# Mutating a nanobody against an MGMT family protein

A lone tyrosine, set in a helix, is the only aromatic residue of this site on an MGMT family protein from Thermoprotei. The rest of the site spans helices, short strands and both ends of the chain. None of the binders described here has been made or assayed, so every structure and every effect on binding is a prediction.

The target sequence: MIVLTSRGFRRAREGDYLEAIKALLLLIPIGKVVSYDDIARLLGLHPRVLGRILAKNEDAPIVPCHRVVRKSGGLGGYSIHGGVRVKKRLLELEGVRLDARGRVRPECFVSLRKKLL

The starting nanobody: DVQLVESGGGLVQPGGSLRLSCAASESIFRSQGMAWYRQGPGEQRELVAVIFSNGLTIYADSVKGRFTISRDNAKNMVYLLMSNLRPEDTAVYYCNRLRGGPWGQGTQVTVSS

Backbone model:
Amino acid sequence: MIVLTSRGFRRAREGDYLEAIKALLLLIPIGKVVSYDDIARLLGLHPRVLGRILAKNEDAPIVPCHRVVRKSGGLGGYSIHGGVRVKKRLLELEGVRLDARGRVRPECFVSLRKKLL
Amino acid sequence: DVQLVESGGGLVQPGGSLRLSCAASESIFRSQGMAWYRQGPGEQRELVAVIFSNGLTIYADSVKGRFTISRDNAKNMVYLLMSNLRPEDTAVYYCNRLRGGPWGQGTQVTVSS
Repeated sequence: MIVLTSRGFRRAREGDYLEAIKALLLLIPIGKVVSYDDIARLLGLHPRVLGRILAKNEDAPIVPCHRVVRKSGGLGGYSIHGGVRVKKRLLELEGVRLDARGRVRPECFVSLRKKLL
Repeated sequence: DVQLVESGGGLVQPGGSLRLSCAASESIFRSQGMAWYRQGPGEQRELVAVIFSNGLTIYADSVKGRFTISRDNAKNMVYLLMSNLRPEDTAVYYCNRLRGGPWGQGTQVTVSS
């Protein structure tokens, strides 16, 4: 991924991706989630790489990395103190519906790749 | 102050090129990212390309390798260089911040033989 600058271009680094990811996370409405796969494909990253970069979000939960889940509905990880338990609580408070196995229901998913404004 | 003014559209043959321009108000331009969107006949508006404030770029799969988004921070301008145009690229093109908001009138791009 290339970063265009006033002086030319350079390779994107993890910090560049983190700033772009934070901007994208702010687009996810309260009560909705996106998959790791959706964001990773948008940025040309492997989902595991995305997960590592998301863990560096020091502005959680204001920048809502808790709204990123697995496409299966599984919650994945959360680096904030309290871990996945806190992530689940935040999603529930926002109105995200979970099934009996703790998986996010399909109707709560949106796609940033296909987002229409 | 001008919110959004798109320009540079027109009629071109398949394989042709166009350069779209977007003049944005400072408040819109200072957002985390600027984007080009397009809306074809009878279709919903779709994201075409994004340029974040740090210069990172993202493209829809349908335009990768053919379109280049850029920005000029000194002039509050965003550009879309479109190359190797296809009939499927026919649409009204809009610029906006990544979040969307008030829309300009757009600029029509028509690709026809």

Numbering runs sequentially along each chain and follows no antibody scheme. At the start, the binder's CDR2 loop supplies most of the contacts, lying against the target's N-terminal residues and neighboring helices, while CDR3 rests on the target's Leu27.

## Round 1: Leucine in place of Met34, serine in place of Gly101

Leucine in place of Met34 in CDR1, with serine in place of Gly101 in CDR3, is predicted to make a better binder than the starting design. Neither position touches the target steadily before or after, so the contacts do not explain the gain, and neither mutation can be credited alone. Both are carried forward.

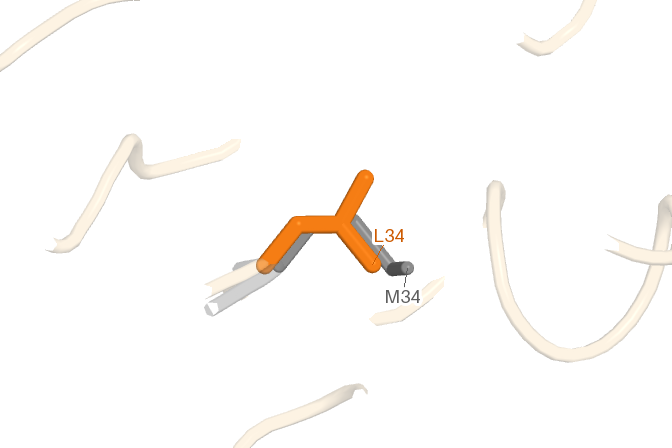
Leucine in place of Met34, with the old side chain gray and the new one orange; target residues, blue in these close-ups, are too distant to appear here. Only one of the repeated predictions is pictured each time, with dashes for its possible hydrogen bonds; only those that persist from model to model count as bonds in the text.

## Round 2: Asparagine in place of Thr57

With asparagine in place of Thr57 in CDR2, the binder's modelled hold on the target loosens. Threonine hydrogen-bonds to the backbone of the target's Ile2 through both its main chain and its side chain. Asparagine only grazes the target's Met1, Ile2 and Leu4. Although also polar, it seems unable to reproduce that geometry, and Thr57 stays.

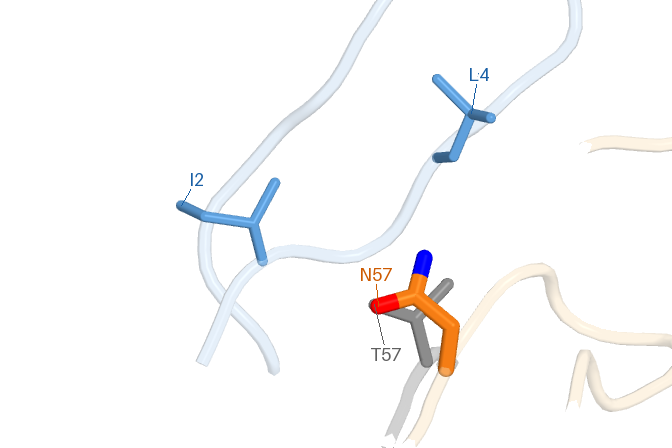
Asparagine in place of Thr57, beside the target's Ile2 and Leu4.

## Round 3: Isoleucine in place of Thr57, threonine in place of Ile58

The model says that isoleucine in place of Thr57 and threonine in place of Ile58, both in CDR2, weaken the interface. Ile57 keeps the main-chain bond to the target's Ile2 but has no hydroxyl for the other bond. Ile58 lies against the target's Leu42 and Leu43, whereas Thr58 gives up Leu43, touches Met1 and Leu42, and hydrogen-bonds to the Leu42 backbone.

In the binder's framework, Tyr37 and Leu47 leave the target's Leu117, and Leu47 moves to the target's Leu42 and Arg113. The new contacts apparently fail to repay the losses, and the pair is dropped.

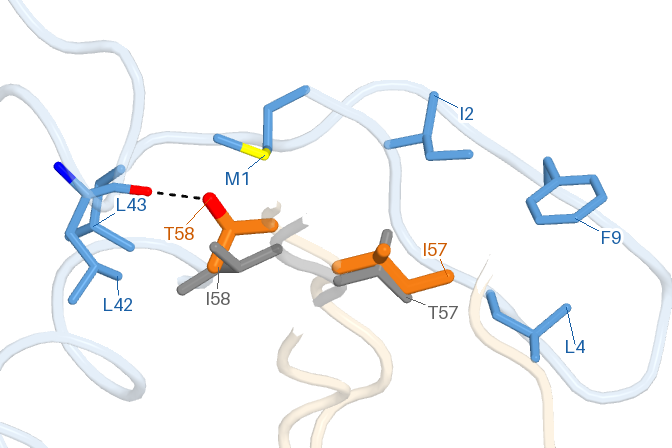
Isoleucine in place of Thr57 and threonine in place of Ile58, near the target's Met1, Ile2, Leu42 and Leu43.

## Round 4: Tyrosine in place of Leu56

The predicted outcome of tyrosine in place of Leu56 in CDR2 is a large loss of binding. Leucine nestles among the target's Met1, Val3 and Tyr17, the site's lone aromatic. With tyrosine, the binder cannot be placed reliably. A long, rigid ring probably fits this space poorly, and Leu56 remains.

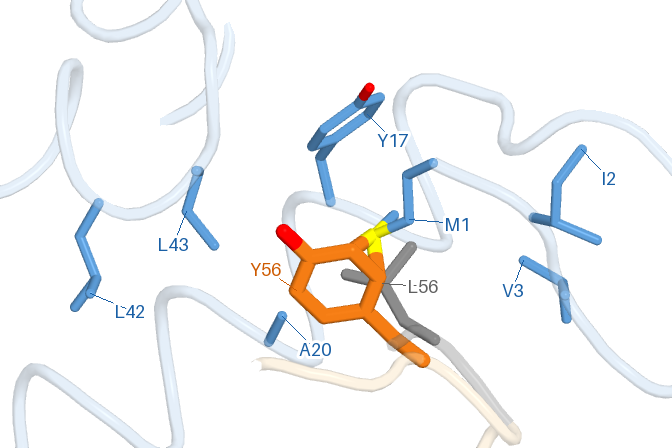
Tyrosine in place of Leu56, among the target's Met1, Val3, Tyr17 and Ala20.

## Round 5: Glutamate in place of Phe52, valine in place of Thr57

Glutamate in place of Phe52 and valine in place of Thr57, both in CDR2, likely make a far poorer binder than the best design so far. Phe52 covers a nonpolar helix face formed by the target's Ala20, Ala23 and Leu24, and the variant yields no dependable complex. A charge on that face should be costly, but valine also removes the hydroxyl that bonds to the target's Ile2, so the effects cannot be separated. Neither is kept.

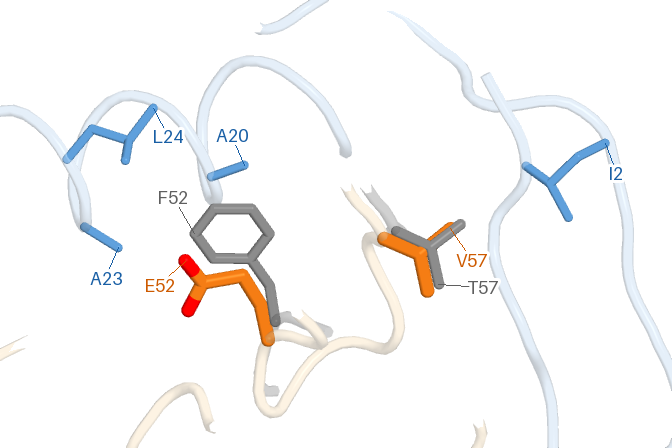
Glutamate in place of Phe52 and valine in place of Thr57, laid onto the earlier pose beside the target's Ile2, Ala20, Ala23 and Leu24.

## Round 6: Tyrosine in place of Gly55

With tyrosine in place of Gly55 in CDR2, the binder's predicted hold tightens. Glycine offers only a main-chain hydrogen bond to the target's Leu4, while tyrosine lies along the target's Val3, Leu4 and Thr5. The binder's Asn54 and Leu56 also come to rest against the target's Asp16.

Thr57 loses its bonds to the target's Ile2, so the broader packing appears to be worth more than the hydrogen bonds it replaces. Tyr55 joins the best design so far.

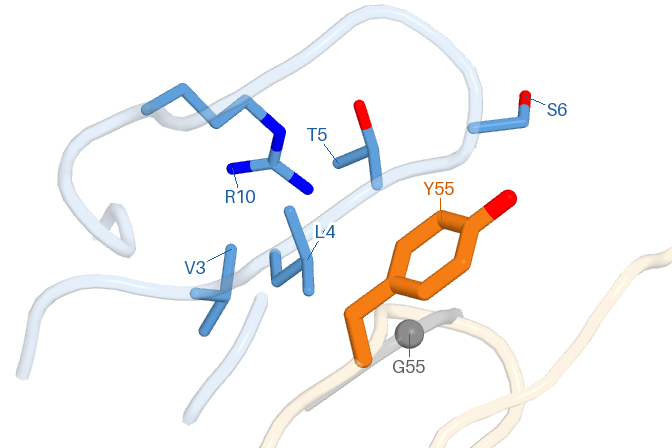
Tyrosine in place of Gly55, alongside the target's Val3, Leu4 and Thr5.

## Round 7: Proline in place of Gln32, glycine in place of Tyr55

In the model, proline in place of Gln32 in CDR1 and glycine in place of Tyr55 weaken the interface. Proline touches the target's Ala23 as glutamine does. The binder shifts, restoring the bonds from Gly55 to the target's Leu4 and from Thr57 to its Ile2, and giving up the packing on its Asp16. This largely reverses round 6, so losing the ring could explain the result, though proline's share is unknown. Gln32 and Tyr55 stay.

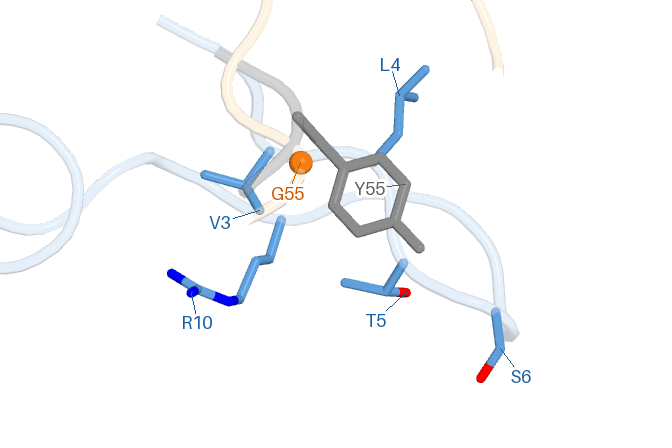
Glycine in place of Tyr55, next to the target's Val3, Leu4 and Thr5.

## Round 8: Serine in place of Phe52

The computed outcome of serine in place of Phe52 is a steep loss of binding, and no trustworthy pose emerges. Serine is too small and polar to cover the target's Ala20, Ala23 and Leu24. Because this mutation stands alone, it suggests that the ring's packing is central, which also fits round 5. Phe52 is retained.

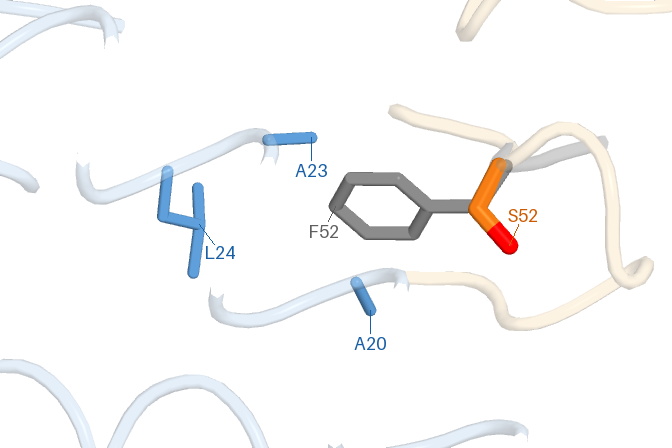
Serine in place of Phe52, laid onto the earlier pose facing the target's Ala20, Ala23 and Leu24.

## Round 9: Proline in place of Leu56

Proline in place of Leu56 likely gives a much poorer binder than the best design so far. Leucine now reaches the target's Met1, Val3, Ala12, Asp16 and Tyr17, while the proline variant has no well-defined placement. Proline has less reach and constrains the backbone, either of which could spoil the fit. It is discarded.

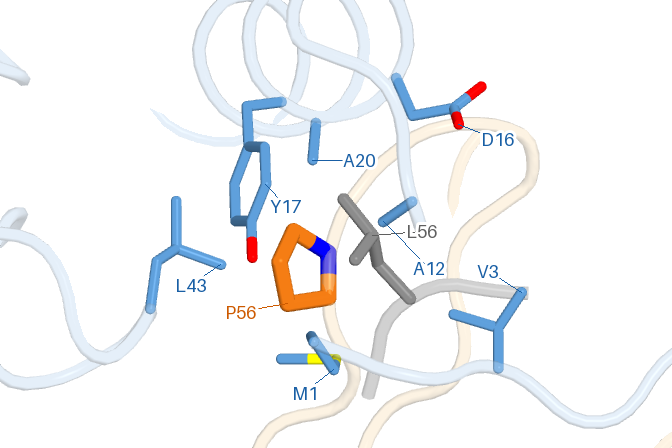
Proline in place of Leu56, laid onto the earlier pose among the target's Met1, Val3, Ala12, Asp16 and Tyr17.

## Round 10: Tyrosine in place of Ile58

With tyrosine in place of Ile58, the binder's modelled hold loosens sharply. Isoleucine sits against the target's Leu24, Leu42 and Leu43, and with tyrosine the model finds no convincing complex. This leucine cluster seems to suit a compact hydrocarbon better than a bulky ring with a polar tip. Ile58 stays.

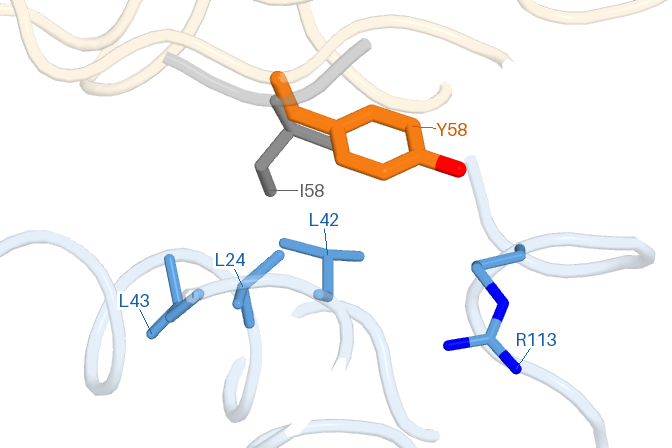
Tyrosine in place of Ile58, near the target's Leu24, Leu42 and Leu43.

## Round 11: Arginine in place of Tyr55, valine in place of Leu56

The model says that arginine in place of Tyr55 and valine in place of Leu56 greatly weaken the interface, leaving the binder's position uncertain. Arginine puts a flexible, charged chain where the ring lies on the target's Val3, Leu4 and Thr5. Valine shortens the side chain that reaches the target's Tyr17. Either could be responsible, and both are dropped.

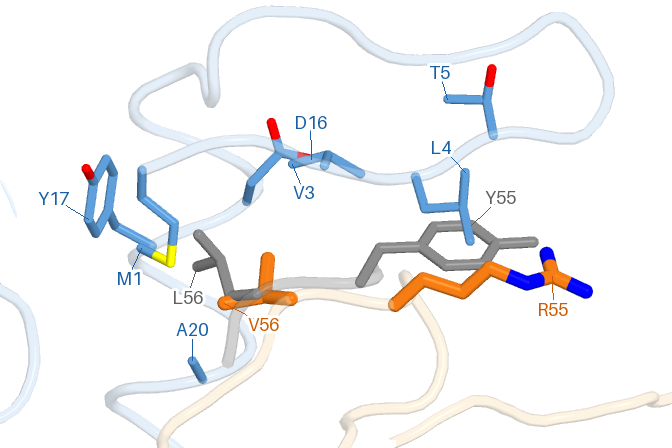
Arginine in place of Tyr55 and valine in place of Leu56, near the target's Val3, Leu4, Thr5 and Tyr17.

## Round 12: Phenylalanine in place of Leu56

The expected outcome of phenylalanine in place of Leu56 is a large loss of binding. The ring keeps the target's Met1, Ala12, Asp16 and Tyr17 and adds Ala20 and Leu43, but loses Val3. The binder's Tyr55 also leaves Val3, and its Asn54 no longer presses on Asp16. The extra bulk appears to unseat its neighbors, so reaching further does not mean fitting better. Leucine is kept.

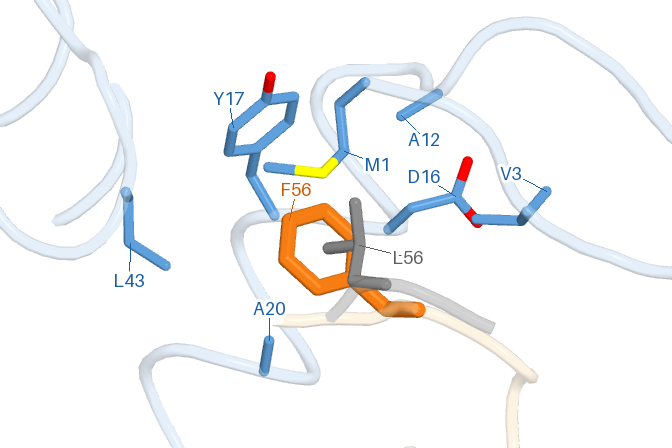
Phenylalanine in place of Leu56, surrounded by the target's Met1, Val3, Tyr17, Ala20 and Leu43.

## Round 13: Isoleucine in place of Leu98

Isoleucine in place of Leu98 in CDR3 likely makes a poorer binder than the best design so far. Both residues touch the target's Leu27, but isoleucine trades its Leu117 for Leu116. The binder's Leu47 makes the same trade, and its Tyr37 gains a bond to the Leu116 backbone. Branching nearer the main chain seems to seat the target's C-terminal tail less favorably. Leu98 remains.

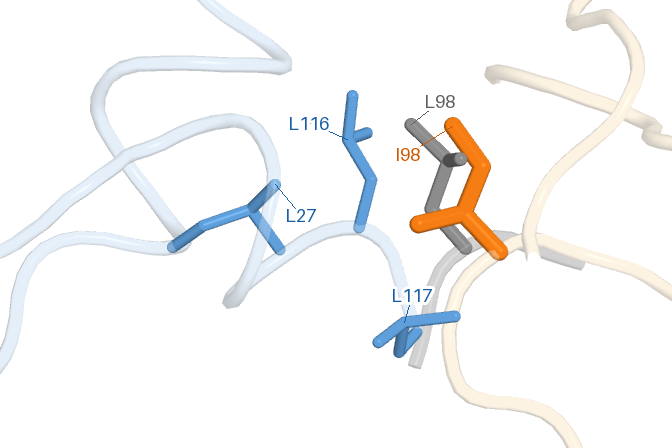
Isoleucine in place of Leu98, with the target's Leu27, Leu116 and Leu117.

## Round 14: Isoleucine in place of Val50, aspartate in place of Ile58

With isoleucine in place of Val50 and aspartate in place of Ile58, both in CDR2, the predicted hold loosens greatly and no reliable pose remains. Val50 only brushes the target's Leu117, whereas Ile58 meets its Leu24, Leu42 and Leu43. A charge among those leucines is the likelier cause, although the pair does not isolate it. Neither is carried forward.

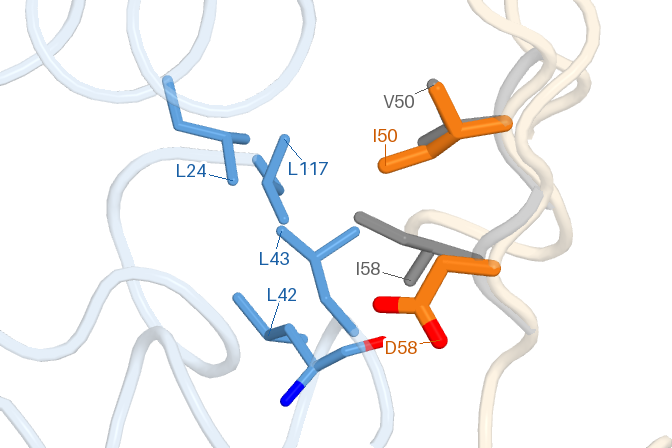
Isoleucine in place of Val50 and aspartate in place of Ile58, laid onto the earlier pose near the target's Leu24, Leu42, Leu43 and Leu117.

## Round 15: Tryptophan in place of Leu56

According to the model, tryptophan in place of Leu56 severely weakens the interface. No credible complex replaces leucine's fit between the target's Met1, Val3 and Tyr17. Together with tyrosine, phenylalanine and proline, this suggests that the space selects for leucine's shape and that hydrophobicity alone is not enough. Leu56 stays.

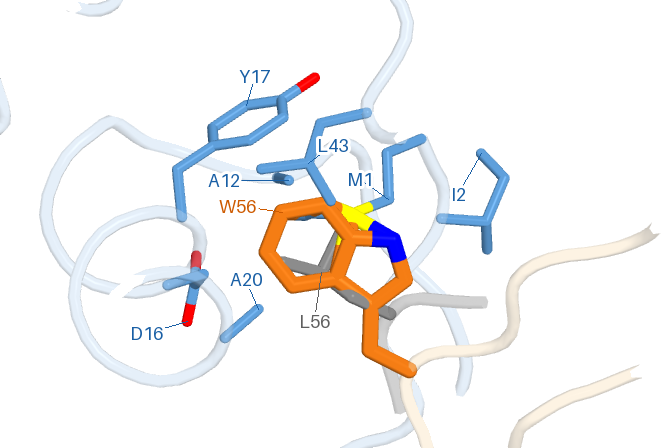
Tryptophan in place of Leu56, near the target's Met1, Ala12, Asp16 and Tyr17.

## Round 16: Glutamate in place of Asn54, lysine in place of Arg99

The predicted outcome of glutamate in place of Asn54 in CDR2 and lysine in place of Arg99 in CDR3 is a large loss of binding. Asparagine rests on the target's Asp16 and bonds to its backbone. Glutamate cannot donate that bond, may be repelled by the aspartate, and only skims the target's Val3 and Leu4.

Lysine keeps the target's Leu27 but loses arginine's contact with Leu116 and its bond to the Lys115 backbone. The binder shifts, bringing its Leu56 onto the target's Ala20. Both mutations give up contacts, so neither can be singled out, and both are dropped.

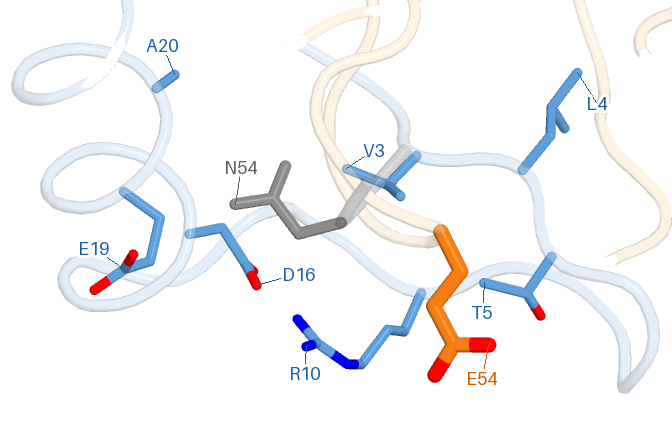
Glutamate in place of Asn54, near the target's Val3, Leu4, Asp16 and Glu19.

## Round 17: Histidine in place of Asn54, phenylalanine in place of Thr57

Histidine in place of Asn54 and phenylalanine in place of Thr57 likely make a far poorer binder than the best design so far, and its placement is unresolved. Histidine may be unable to match asparagine's bond to the backbone of the target's Asp16. Thr57 by now only grazes the target's Met1, but a large ring there could still disturb the loop. The cause remains open, and neither is kept.

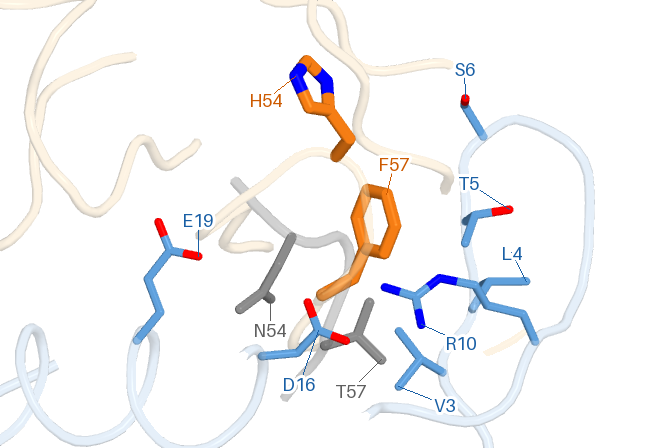
Histidine in place of Asn54 and phenylalanine in place of Thr57, with the target's Val3, Leu4, Thr5 and Asp16.

## The resulting design

The best design overall comes from round 6 and carries Leu34, Tyr55 and Ser101. It is predicted to bind far better than the starting nanobody, with a confidently modelled interface.

Its sequence: DVQLVESGGGLVQPGGSLRLSCAASESIFRSQGLAWYRQGPGEQRELVAVIFSNYLTIYADSVKGRFTISRDNAKNMVYLLMSNLRPEDTAVYYCNRLRGSPWGQGTQVTVSS

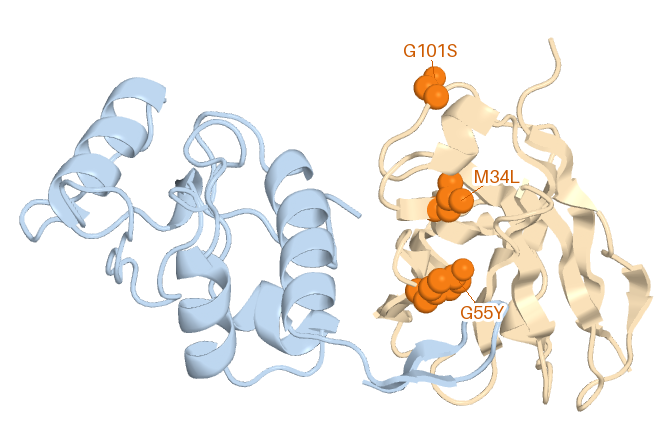
The final complex, with the target pale blue, the binder pale orange and the side chains that differ from the start as orange spheres.

## What this target wants from a binder

The predictions favor a largely nonpolar CDR2 with closely matched shapes. They favor phenylalanine at binder position 52 over the target's Ala20, Ala23 and Leu24, and tyrosine at 55 along its Val3, Leu4 and Thr5. Position 56 suits leucine, tucked against the target's Tyr17, and position 58 suits isoleucine, against its Leu24, Leu42 and Leu43.

In CDR3, leucine at 98 is preferred to isoleucine for spanning the target's Leu27 and Leu117. The binder's Asn54 and Arg99 bond to the target's backbone at Asp16 and Lys115 and look worth keeping, although they were changed only in pairs. No change at Thr57 helps, and Leu34 and Ser101 are supported only together.

The predictions argue against a small polar residue at 52, aromatic rings or proline at 56, and tyrosine at 58. Charges at 52, 54, 55 and 58 also look unfavorable, with less certainty because each came with another mutation.